# Editing an antibody Fv against a Rickettsia methyltransferase

Our target is the ubiquinone biosynthesis O-methyltransferase from Rickettsia. The site we are looking at spans helices, strands and loops, and it mixes hydrophobic side chains with charges and exposed backbone.

Here is the target: MNNIQYYNNNAQEFYNRTINADLSDNYKAFTSYLPEKAHILDAGCGVGRDTKYFLSQGYQVTAFDGLTEMVKLATKETGIDVLHSTFQDINFKKSFDGVWAQATLLHVPYNETINVYKKVHAALKPEGIFYASYGYGSDIIQP

And here is the starting Fv: VH: EVQLVESGGGLVQPGGSLRLSCAASGFTLSDYPLVWVRQAPGKGLEWVAFIMYDGSRKYYADTMKGRFTISRDNSKNTLYLQMNSLRAEDTAVYYCTRHGLGDDKRPVWGQGTLVTVSS VL: DIQMTQSPSSLSASVGDRVTITCSASSSFILIYWYQQKPGKSPKPWIYRTSNLASGVPSRFSGSGSGTDFTLTISSLQPEDFATYYCQHYNPTSTTFGQGTKVEIK

A model of the two together, with the target as the first chain:
Amino acid sequence: MNNIQYYNNNAQEFYNRTINADLSDNYKAFTSYLPEKAHILDAGCGVGRDTKYFLSQGYQVTAFDGLTEMVKLATKETGIDVLHSTFQDINFKKSFDGVWAQATLLHVPYNETINVYKKVHAALKPEGIFYASYGYGSDIIQP
Amino acid sequence: EVQLVESGGGLVQPGGSLRLSCAASGFTLSDYPLVWVRQAPGKGLEWVAFIMYDGSRKYYADTMKGRFTISRDNSKNTLYLQMNSLRAEDTAVYYCTRHGLGDDKRPVWGQGTLVTVSS
Amino acid sequence: DIQMTQSPSSLSASVGDRVTITCSASSSFILIYWYQQKPGKSPKPWIYRTSNLASGVPSRFSGSGSGTDFTLTISSLQPEDFATYYCQHYNPTSTTFGQGTKVEIK
């Protein structure tokens, strides 16, 4: 077994486990900090799975993804106007009660990481929370 | 030519029912979520209901909840609004709309159909 | 729930004037839409995603804003611009229109 096959196999197992068990617990933890009908940013929304969940709970959701194909799929699946944008290009100010970044920040180049965190902090309302998932880990950050 | 055409409006007594239809042409309805919006005479625009492209999710304005039902038949390229327990304040022109989503899509509005609730 | 308030509710202006209409929300929004409506007609899409002109909209129109405050500006008013303008917030679980701003000829 070569290193590429090993990482692919382990990455898939990690992804499957996170999607199933940890994601449900992470939804609960994240939403426990939110006011009723909160406004959530789904940052790097992919096909829109988490956006659909938050909408089903009555939240307002804004979403973006950097891939045109993901934006098309997510727009159809969610019914919201998904933005074609990147973490580096967002410029939101005090707009969201929560930012949800499921497994997307690990793709940000190292030299851009601090600026991206500054942009996320700027996007949050006072007392807004930031959820991020990094490989096997996740974290909820309050201002 | 992309079009939405409403029908089924008319005069109805309070407590009555009407079913509005909206026929789509020039595009595939099943690719889009759809919306009903109304406008009372001399008043502004008011959202009524939303339905997903496949009908799996529906959302209503609070004042219509329980009285109005949005539905779609994608095989007929048609949107519906069933209105029950009508009140005088439901008097309005009813528009169906395809909300613009994505970079290259634009909202489409029908011409409207008038519903008058009066005894 | 969510309220959107346009200001002013009406205005009178002359051809060539610069006109600014504001839309203020009771809750933060990221994307809003503007519609133009003439008497007896259905609303026409005018500006989408806060700042993008719909097809066929003259370049004298512009949109801007973020958070709770948004504007539609006409840099030099023309006779065909006299209409009522509505702002809109769109989300599947919550969709709200402003009450409208009527722009009249002076």
């Amino acid at each position: 077994m070569n290193n590429i096959q090993y990482y692919n196999n382990n990455a898939q197992e990690f992804y499957n486990r996170t999607i199933n068990a940890d994601l449900s617990d992470n939804y609960k933890a994240f939403t426990s900090y939110l006011p009723e009908k909160a406004h959530i940013l789904d940052a790097g929304c992919g096909v829109g799975r988490d956006t659909k969940y938050f909408l089903s709970q009555g939240y307002q959701v804004t979403a973006f993804d950097g891939l045109t194909e993901m934006v098309k799929l997510a727009t159809k699946e969610t019914g919201i106007d998904v933005l074609h944008s990147t973490f580096q290009d967002i410029n939101f100010k005090k707009s969201f009660d929560g930012v949800w970044a499921q497994a997307t920040l690990l793709h940000v180049p190292y030299n851009e990481t601090i600026n991206v965190y500054k942009k996320v902090h700027a996007a949050l309302k006072p007392e807004g929370i930031f959820y991020a998932s990094y490989g096997y880990g996740s974290d909820i950050i309050q201002p | 030519e992309v079009q939405l055409v409403e029908s089924g409006g008319g005069l109805v007594q309070p407590g009555g029912s009407l079913r509005l239809s909206c026929a789509a042409s020039g595009f595939t309805l099943s690719d889009y979520p759809l919306v009903w919006v109304r406008q009372a005479p001399g008043k502004g625009l008011e959202w009524v209901a939303f339905i997903m492209y496949d009908g799996s999710r529906k959302y209503y304005a609070d004042t219509m909840k329980g009285r109005f039902t949005i539905s779609r038949d994608n095989s007929k390229n048609t949107l519906y609004l069933q209105m029950n327990s009508l009140r005088a304040e439901d008097t309005a022109v009813y528009y169906c709309t395809r909300h613009g989503l994505g970079d290259d899509k634009r909202p489409v509005w029908g011409q409207g159909t008038l519903v008058t609730v009066s005894s | 729930d969510i309220q959107m308030t346009q200001s002013p509710s009406s205005l009178s202006a002359s051809v060539g004037d610069r006109v600014t209409i504001t839309c203020s929300a009771s809750s933060s929004f990221i994307l809003i839409y503007w519609y133009q409506q003439k008497p007896g007609k259905s609303p026409k899409p005018w500006i989408y995603r806060t700042s993008n002109l719909a097809s066929g909209v003259p370049s004298r129109f512009s949109g801007s804003g973020s958070g709770t405050d948004f504007t539609l500006t006409i840099s030099s008013l023309q006779p065909e611009d006299f209409a009522t303008y509505y702002c809109q917030h769109y989300n599947p679980t919550s969709t709200t229109f402003g009450q409208g701003t009527k722009v009249e000829i002076k």

All the structures and binding effects we will discuss come from computation, with nothing measured. Binder residues carry the label VH or VL, and unlabelled residues belong to the target. Numbering runs sequentially along each chain, without an antibody scheme. Each variant is built on the best design so far, which we call the reference.

## VH Y53Q + VL P92K

We begin with VH Y53Q + VL P92K, which is predicted to be strongly deleterious. In the starting design, VH Tyr53 in CDR-H2 lies against target Lys76 and hydrogen-bonds to Glu77, while VL Pro92 in CDR-L3 nestles against Leu55, Gly79 and Ile80.

The variant cannot be placed reliably, so we have no new contacts to inspect. A charged lysine plausibly suits that nonpolar patch poorly, but either edit could be responsible. We keep the starting design.

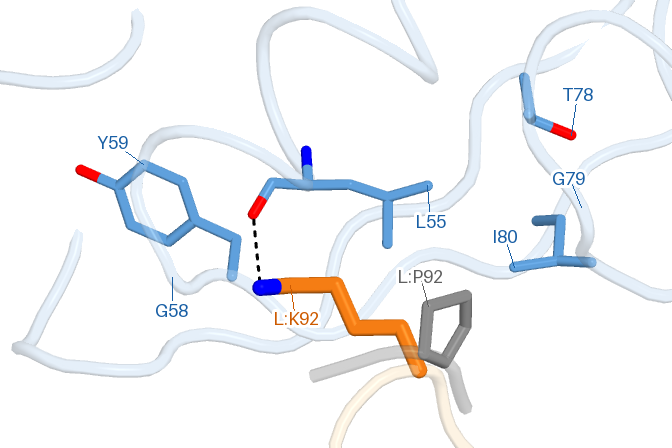
VL P92K beside target Leu55, Gly79 and Ile80, with the old side chain gray, the new one orange and target residues blue. The close-ups each come from a single predicted structure, whose polar contacts are dashed; the text follows the consensus of the predictions, so the two can differ.

## VL N91I

With VL N91I, predicted affinity is higher, and this becomes the reference. The CDR-L3 asparagine rested on target Gln60 and hydrogen-bonded to the Val61 backbone, yet isoleucine finds no lasting contact.

Elsewhere, VH Asp103 gains packing and a hydrogen bond with His84, while hydrogen bonds to Gln60 and the Thr78 and Val82 backbones disappear. The local contacts do not explain the gain, which may reflect a wider resettling of the interface.

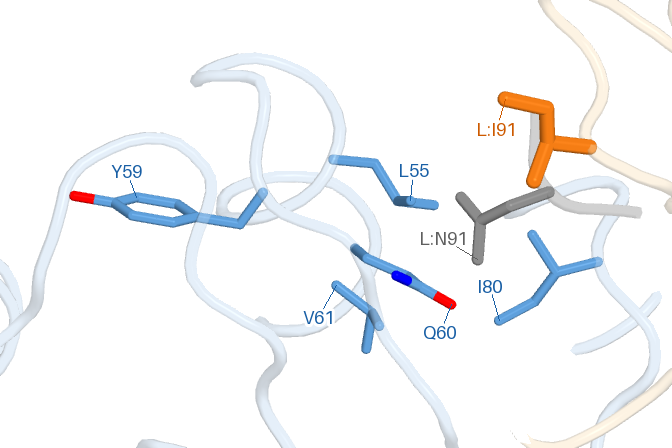
VL N91I with target Leu55, Gln60, Val61 and Ile80.

## VH M52L + VH G100R

VH M52L + VH G100R gives much lower predicted affinity, so the reference stands. VH Met52 in CDR-H2 sat against target Thr78 and Gly79, and VH Gly100 in CDR-H3 just grazed Asp81.

No trustworthy pose emerges. Arginine might look attractive near an aspartate, but it may lack room, or disturb a loop shape that glycine allows. This pair alone cannot separate the two edits.

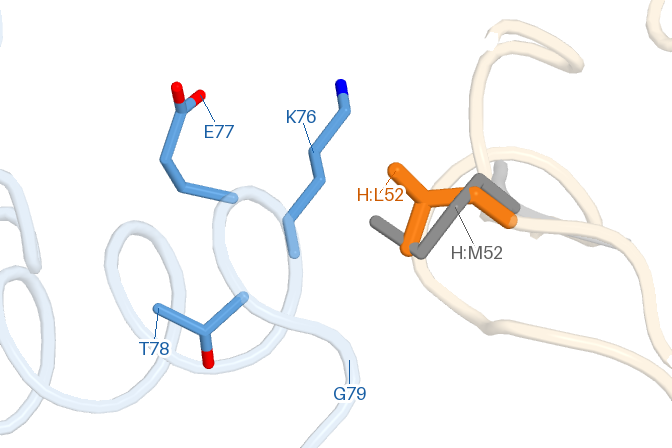
VH M52L near target Glu77, Thr78 and Gly79, with the variant laid onto the earlier design's pose.

## VL L31Y + VL I91Y

VL L31Y + VL I91Y is predicted to be beneficial, and we carry both edits forward. In CDR-L1, VL Leu31 hardly reached target Leu83, whereas tyrosine packs against it.

VL Tyr91 replaces an isoleucine that had no steady partner. It lies against Leu55, Gln60 and Ile80 and hydrogen-bonds to the backbone of Tyr59 and Val61. Tyrosine seems well suited here, offering a ring for nonpolar surface and a hydroxyl for exposed backbone. CDR-L1 does give up contacts with Gln60 and Ser95, and we cannot apportion the credit between the tyrosines.

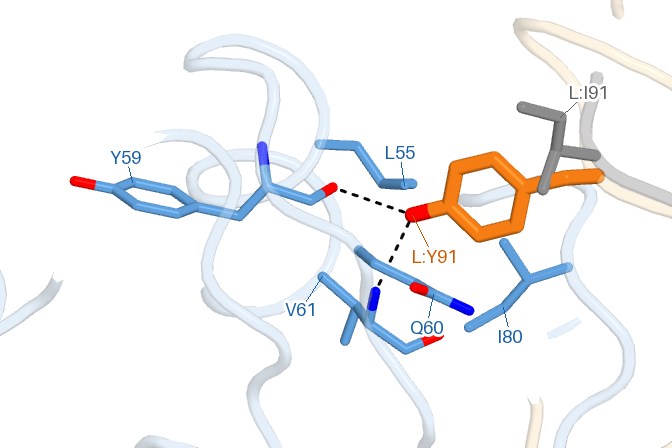
VL I91Y among target Leu55, Tyr59, Gln60, Val61 and Ile80.

## VL S28Y + VL F29L

For VL S28Y + VL F29L, the prediction is neutral, and we retain the reference. Both CDR-L1 residues had only brushed the target, VL Ser28 at His39 and Gln60, and VL Phe29 at Gln60.

The new tyrosine reaches Ser95 and hydrogen-bonds to the Lys93 backbone, while the leucine makes no stable contact. Notice that added contacts need not add predicted affinity.

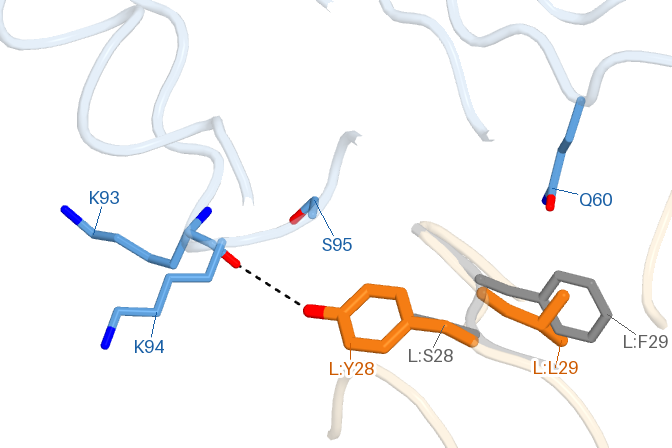
VL S28Y + VL F29L with target Gln60, Lys93 and Ser95.

## VH M52L + VL Y91D

VH M52L + VL Y91D leaves predicted affinity about the same, so neither edit is adopted here. VH Leu52 packs against target Glu77 and Thr78, where methionine covered Thr78 and Gly79. VH Pro33 picks up Gly79, and VH Arg57 comes against Lys52 despite their like charges.

Meanwhile, VL Asp91 loses the tyrosine's packing and backbone bonds, keeping just a glancing touch on Leu55. Perhaps a gain in VH offsets a loss in VL, or perhaps the tyrosine matters less than its contacts suggest.

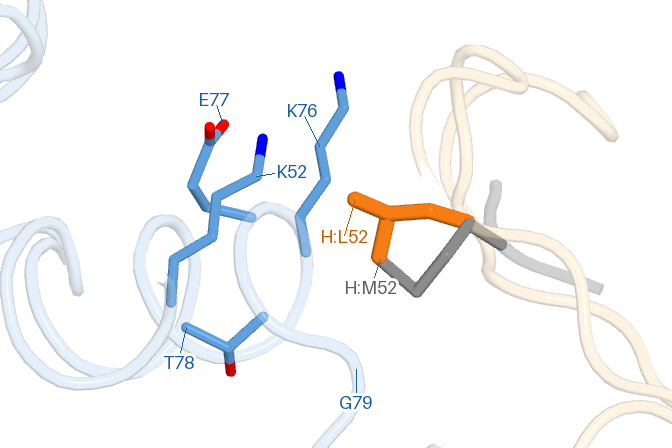
VH M52L with target Lys52, Glu77, Thr78 and Gly79.

## VH M52L + VL A54E

Now take VH M52L + VL A54E: predicted affinity is higher, and both edits enter the reference. VH Leu52 again settles on target Glu77 and Thr78, with the same new contacts for VH Pro33 and VH Arg57.

VL position 54, in CDR-L2, has no steady target contact as either alanine or glutamate. The visible changes point toward the leucine, but it is never tested alone, and an indirect effect of the glutamate remains possible. The result also makes VH G100R the likelier cause of the earlier drop.

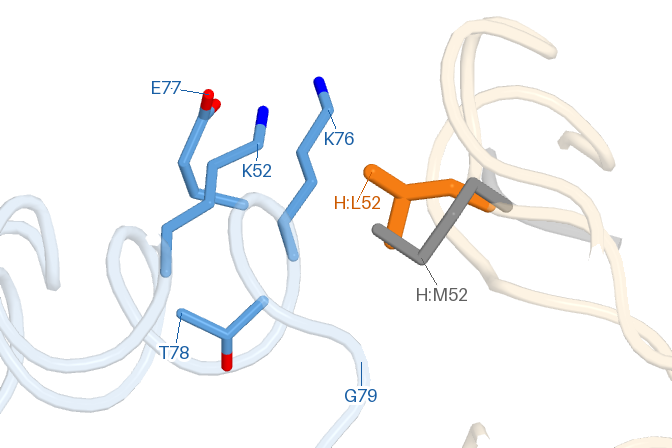
VH M52L beside target Lys52 and the stretch from Lys76 to Gly79.

## VH R57D + VL P92M

VH R57D + VL P92M is predicted to be strongly deleterious, and we set it aside. You might expect aspartate to help opposite target Lys52, since it removes a like-charge pairing. But the CDR-H2 arginine also packed against that lysine, and the shorter aspartate scarcely reaches it.

VL Met92 contacts Tyr59 in place of the proline's Leu55, Gly79 and Ile80, and VH contacts with Glu77, Asp81 and His84 are lost. Both variants that replace this proline fare badly, suggesting that its compact, rigid ring matters, although each carries another edit.

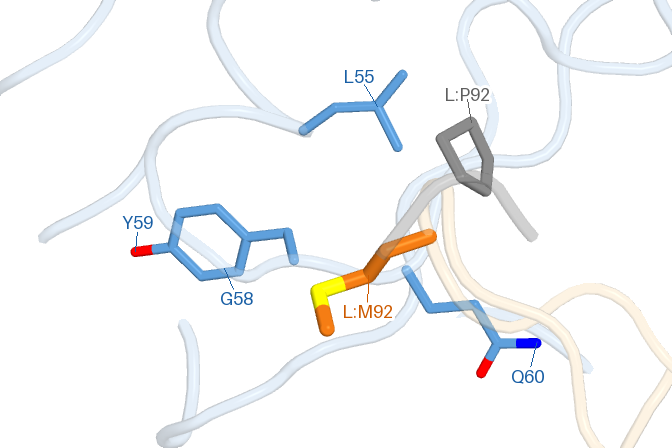
VL P92M near target Leu55 and Tyr59, with the old binder laid onto the new pose.

## VL Y91M + VL T93Y

With VL Y91M + VL T93Y, predicted affinity is essentially unchanged, and the reference stays. VL Met91 keeps packing against target Gln60 and Ile80 but loses Leu55 and the backbone hydrogen bonds.

VL Tyr93, replacing a threonine that skimmed Leu55, covers Leu55, Gly58 and Tyr59 and bonds to the backbone of Tyr59 and Gln60. One CDR-L3 tyrosine may be standing in for another. Other contacts shift too, with VH Leu52 leaving Glu77 and Thr78.

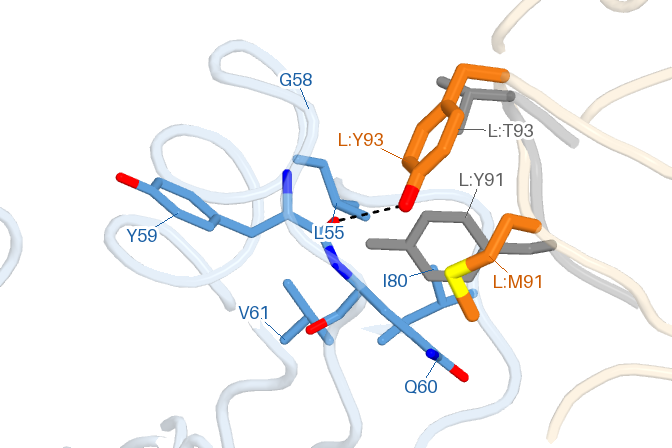
VL Y91M + VL T93Y with target Leu55, Tyr59, Gln60 and Ile80.

## VH D31Y + VL S28W

VH D31Y + VL S28W lowers predicted affinity and is not kept. VH Asp31 in CDR-H1 formed a salt bridge with target Lys76, which the uncharged tyrosine only grazes.

VL Trp28 lies against His39 and Ser95, where serine made little contact, but VL Ile30 loses His39. A reasonable reading is that the added packing fails to repay the lost salt bridge.

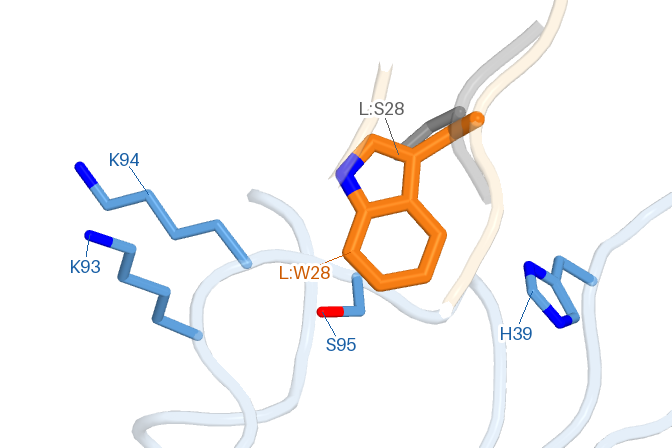
VL S28W with target His39 and Ser95.

## VH L101K + VL Y33N

For VH L101K + VL Y33N, predicted affinity is far lower, so we stay with the reference. VH Leu101 in CDR-H3 rested on target Thr75 and Asp81, while lysine merely brushes Lys72 and Thr75, forming no salt bridge to Asp81.

In CDR-L1, the shorter asparagine loses the hydrogen bond from VL Tyr33 to Asp81. The VH Gly102 backbone lets go of Asp81 as well. Stripping partners from this carboxylate probably contributes to the drop.

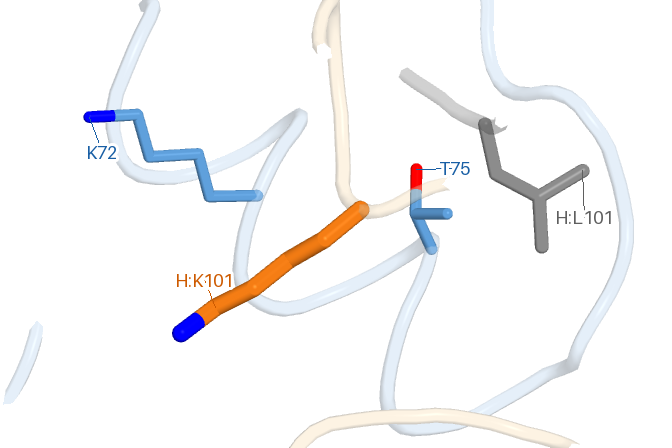
VH L101K near target Lys72 and Thr75, with the old binder laid onto the new pose.

## VH Y53H + VL Y31A

The pair VH Y53H + VL Y31A is predicted to be strongly deleterious and is dropped. VH His53 still lies against target Lys76 but loses the tyrosine's packing and hydrogen bond with Glu77. VL Ala31 no longer reaches Leu83.

Both edits shorten a side chain, so lost reach is a plausible explanation, though we cannot say which costs more.

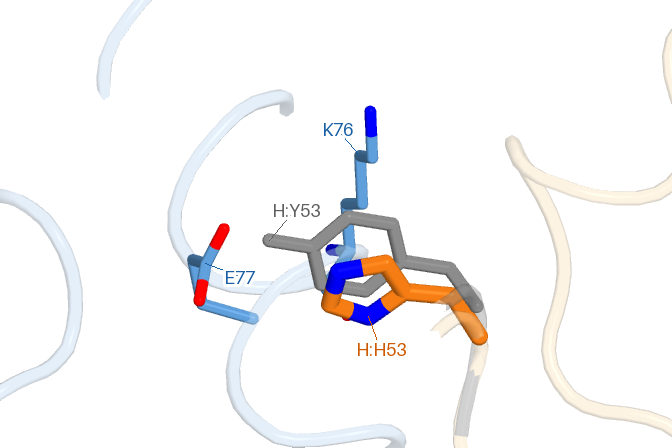
VH Y53H with target Lys76 and Glu77.

## VH L101Q + VH D103Q

VH L101Q + VH D103Q sharply lowers predicted affinity, leaving the reference in place. VH Gln101 keeps the leucine's contact with target Thr75 and adds a hydrogen bond there, but leaves Asp81. VH Gln103 loses the aspartate's hold on His84 entirely.

The backbone bond from VH Gly102 to Asp81 disappears again. That suggests the flanking side chains help position CDR-H3 against the target.

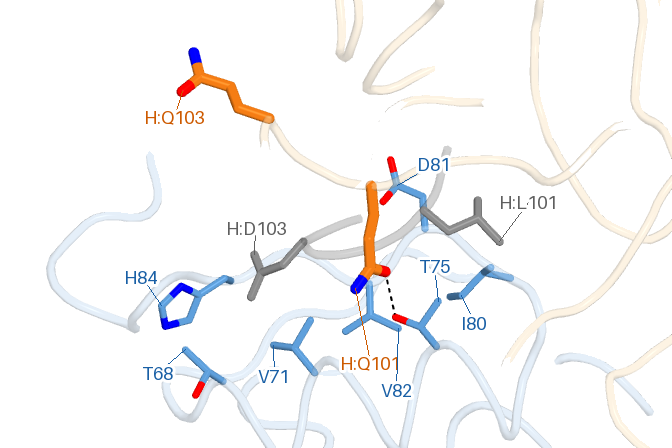
VH L101Q + VH D103Q with target Thr75, Asp81 and His84.

## VH Y53D + VL Y33F

VH Y53D + VL Y33F is predicted to be deleterious, and neither edit is kept. VH Asp53 forms a salt bridge with target Lys76 and gives up Glu77. But VH Asp31 loses its own bridge to Lys76, so the lysine has effectively changed partners.

VL Phe33 lacks the hydroxyl that bonded to Asp81 and now only skims that residue. Either edit could account for the decline.

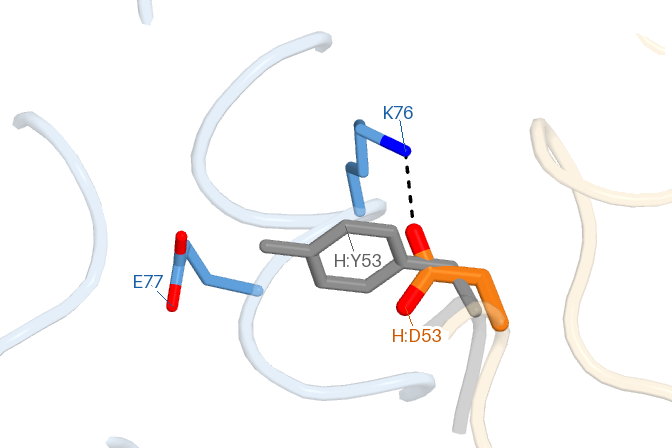
VH Y53D with target Lys76 and Glu77.

## VH M52L + VL L31Y + VL A54E + VL N91Y

The best design overall carries VH M52L + VL L31Y + VL A54E + VL N91Y. Its predicted affinity is far higher than that of the start, and its interface is modelled with confidence.

Here is its sequence: VH: EVQLVESGGGLVQPGGSLRLSCAASGFTLSDYPLVWVRQAPGKGLEWVAFILYDGSRKYYADTMKGRFTISRDNSKNTLYLQMNSLRAEDTAVYYCTRHGLGDDKRPVWGQGTLVTVSS VL: DIQMTQSPSSLSASVGDRVTITCSASSSFIYIYWYQQKPGKSPKPWIYRTSNLESGVPSRFSGSGSGTDFTLTISSLQPEDFATYYCQHYYPTSTTFGQGTKVEIK

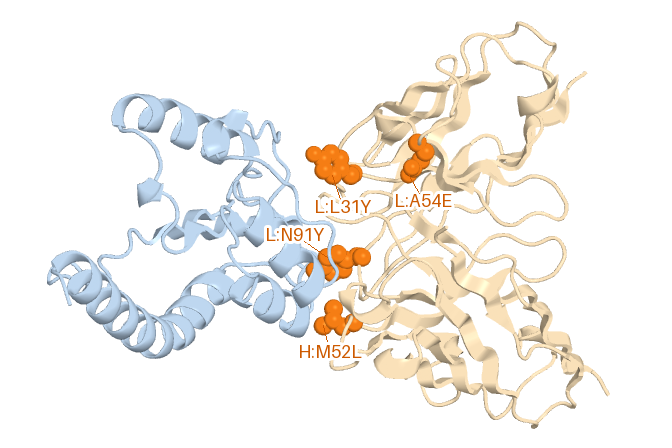
The whole final complex, with the target pale blue, the binder pale orange and side chains that differ from the start as orange spheres.

So what does this target want? Bearing in mind that most edits come in pairs, the predictions favor surrounding target Asp81 with a hydroxyl from VL Tyr33, a positive charge from VL Arg49, the backbone of VH Gly102 and nonpolar packing from VH Leu101. Nearby, they favor VH Asp103 at His84 and a large side chain such as VL Tyr31 at Leu83.

Along Lys76 to Thr78, the preferred combination is an acidic VH Asp31, a hydrophobic VH Leu52, and VH Tyr53 with its ring and hydroxyl. At Leu55 and Ile80, it is a compact VL Pro92 beside a tyrosine that reaches exposed backbone, although VL position 91 tolerates other residues alongside a second edit.

The predictions give little reason to add bulk at VL position 28. They argue against replacing VL Pro92 with long side chains, putting arginine at VH position 100, making VH position 101 polar, shortening VH Tyr53 or VL Tyr31, or removing the partners of target Lys76 and Asp81.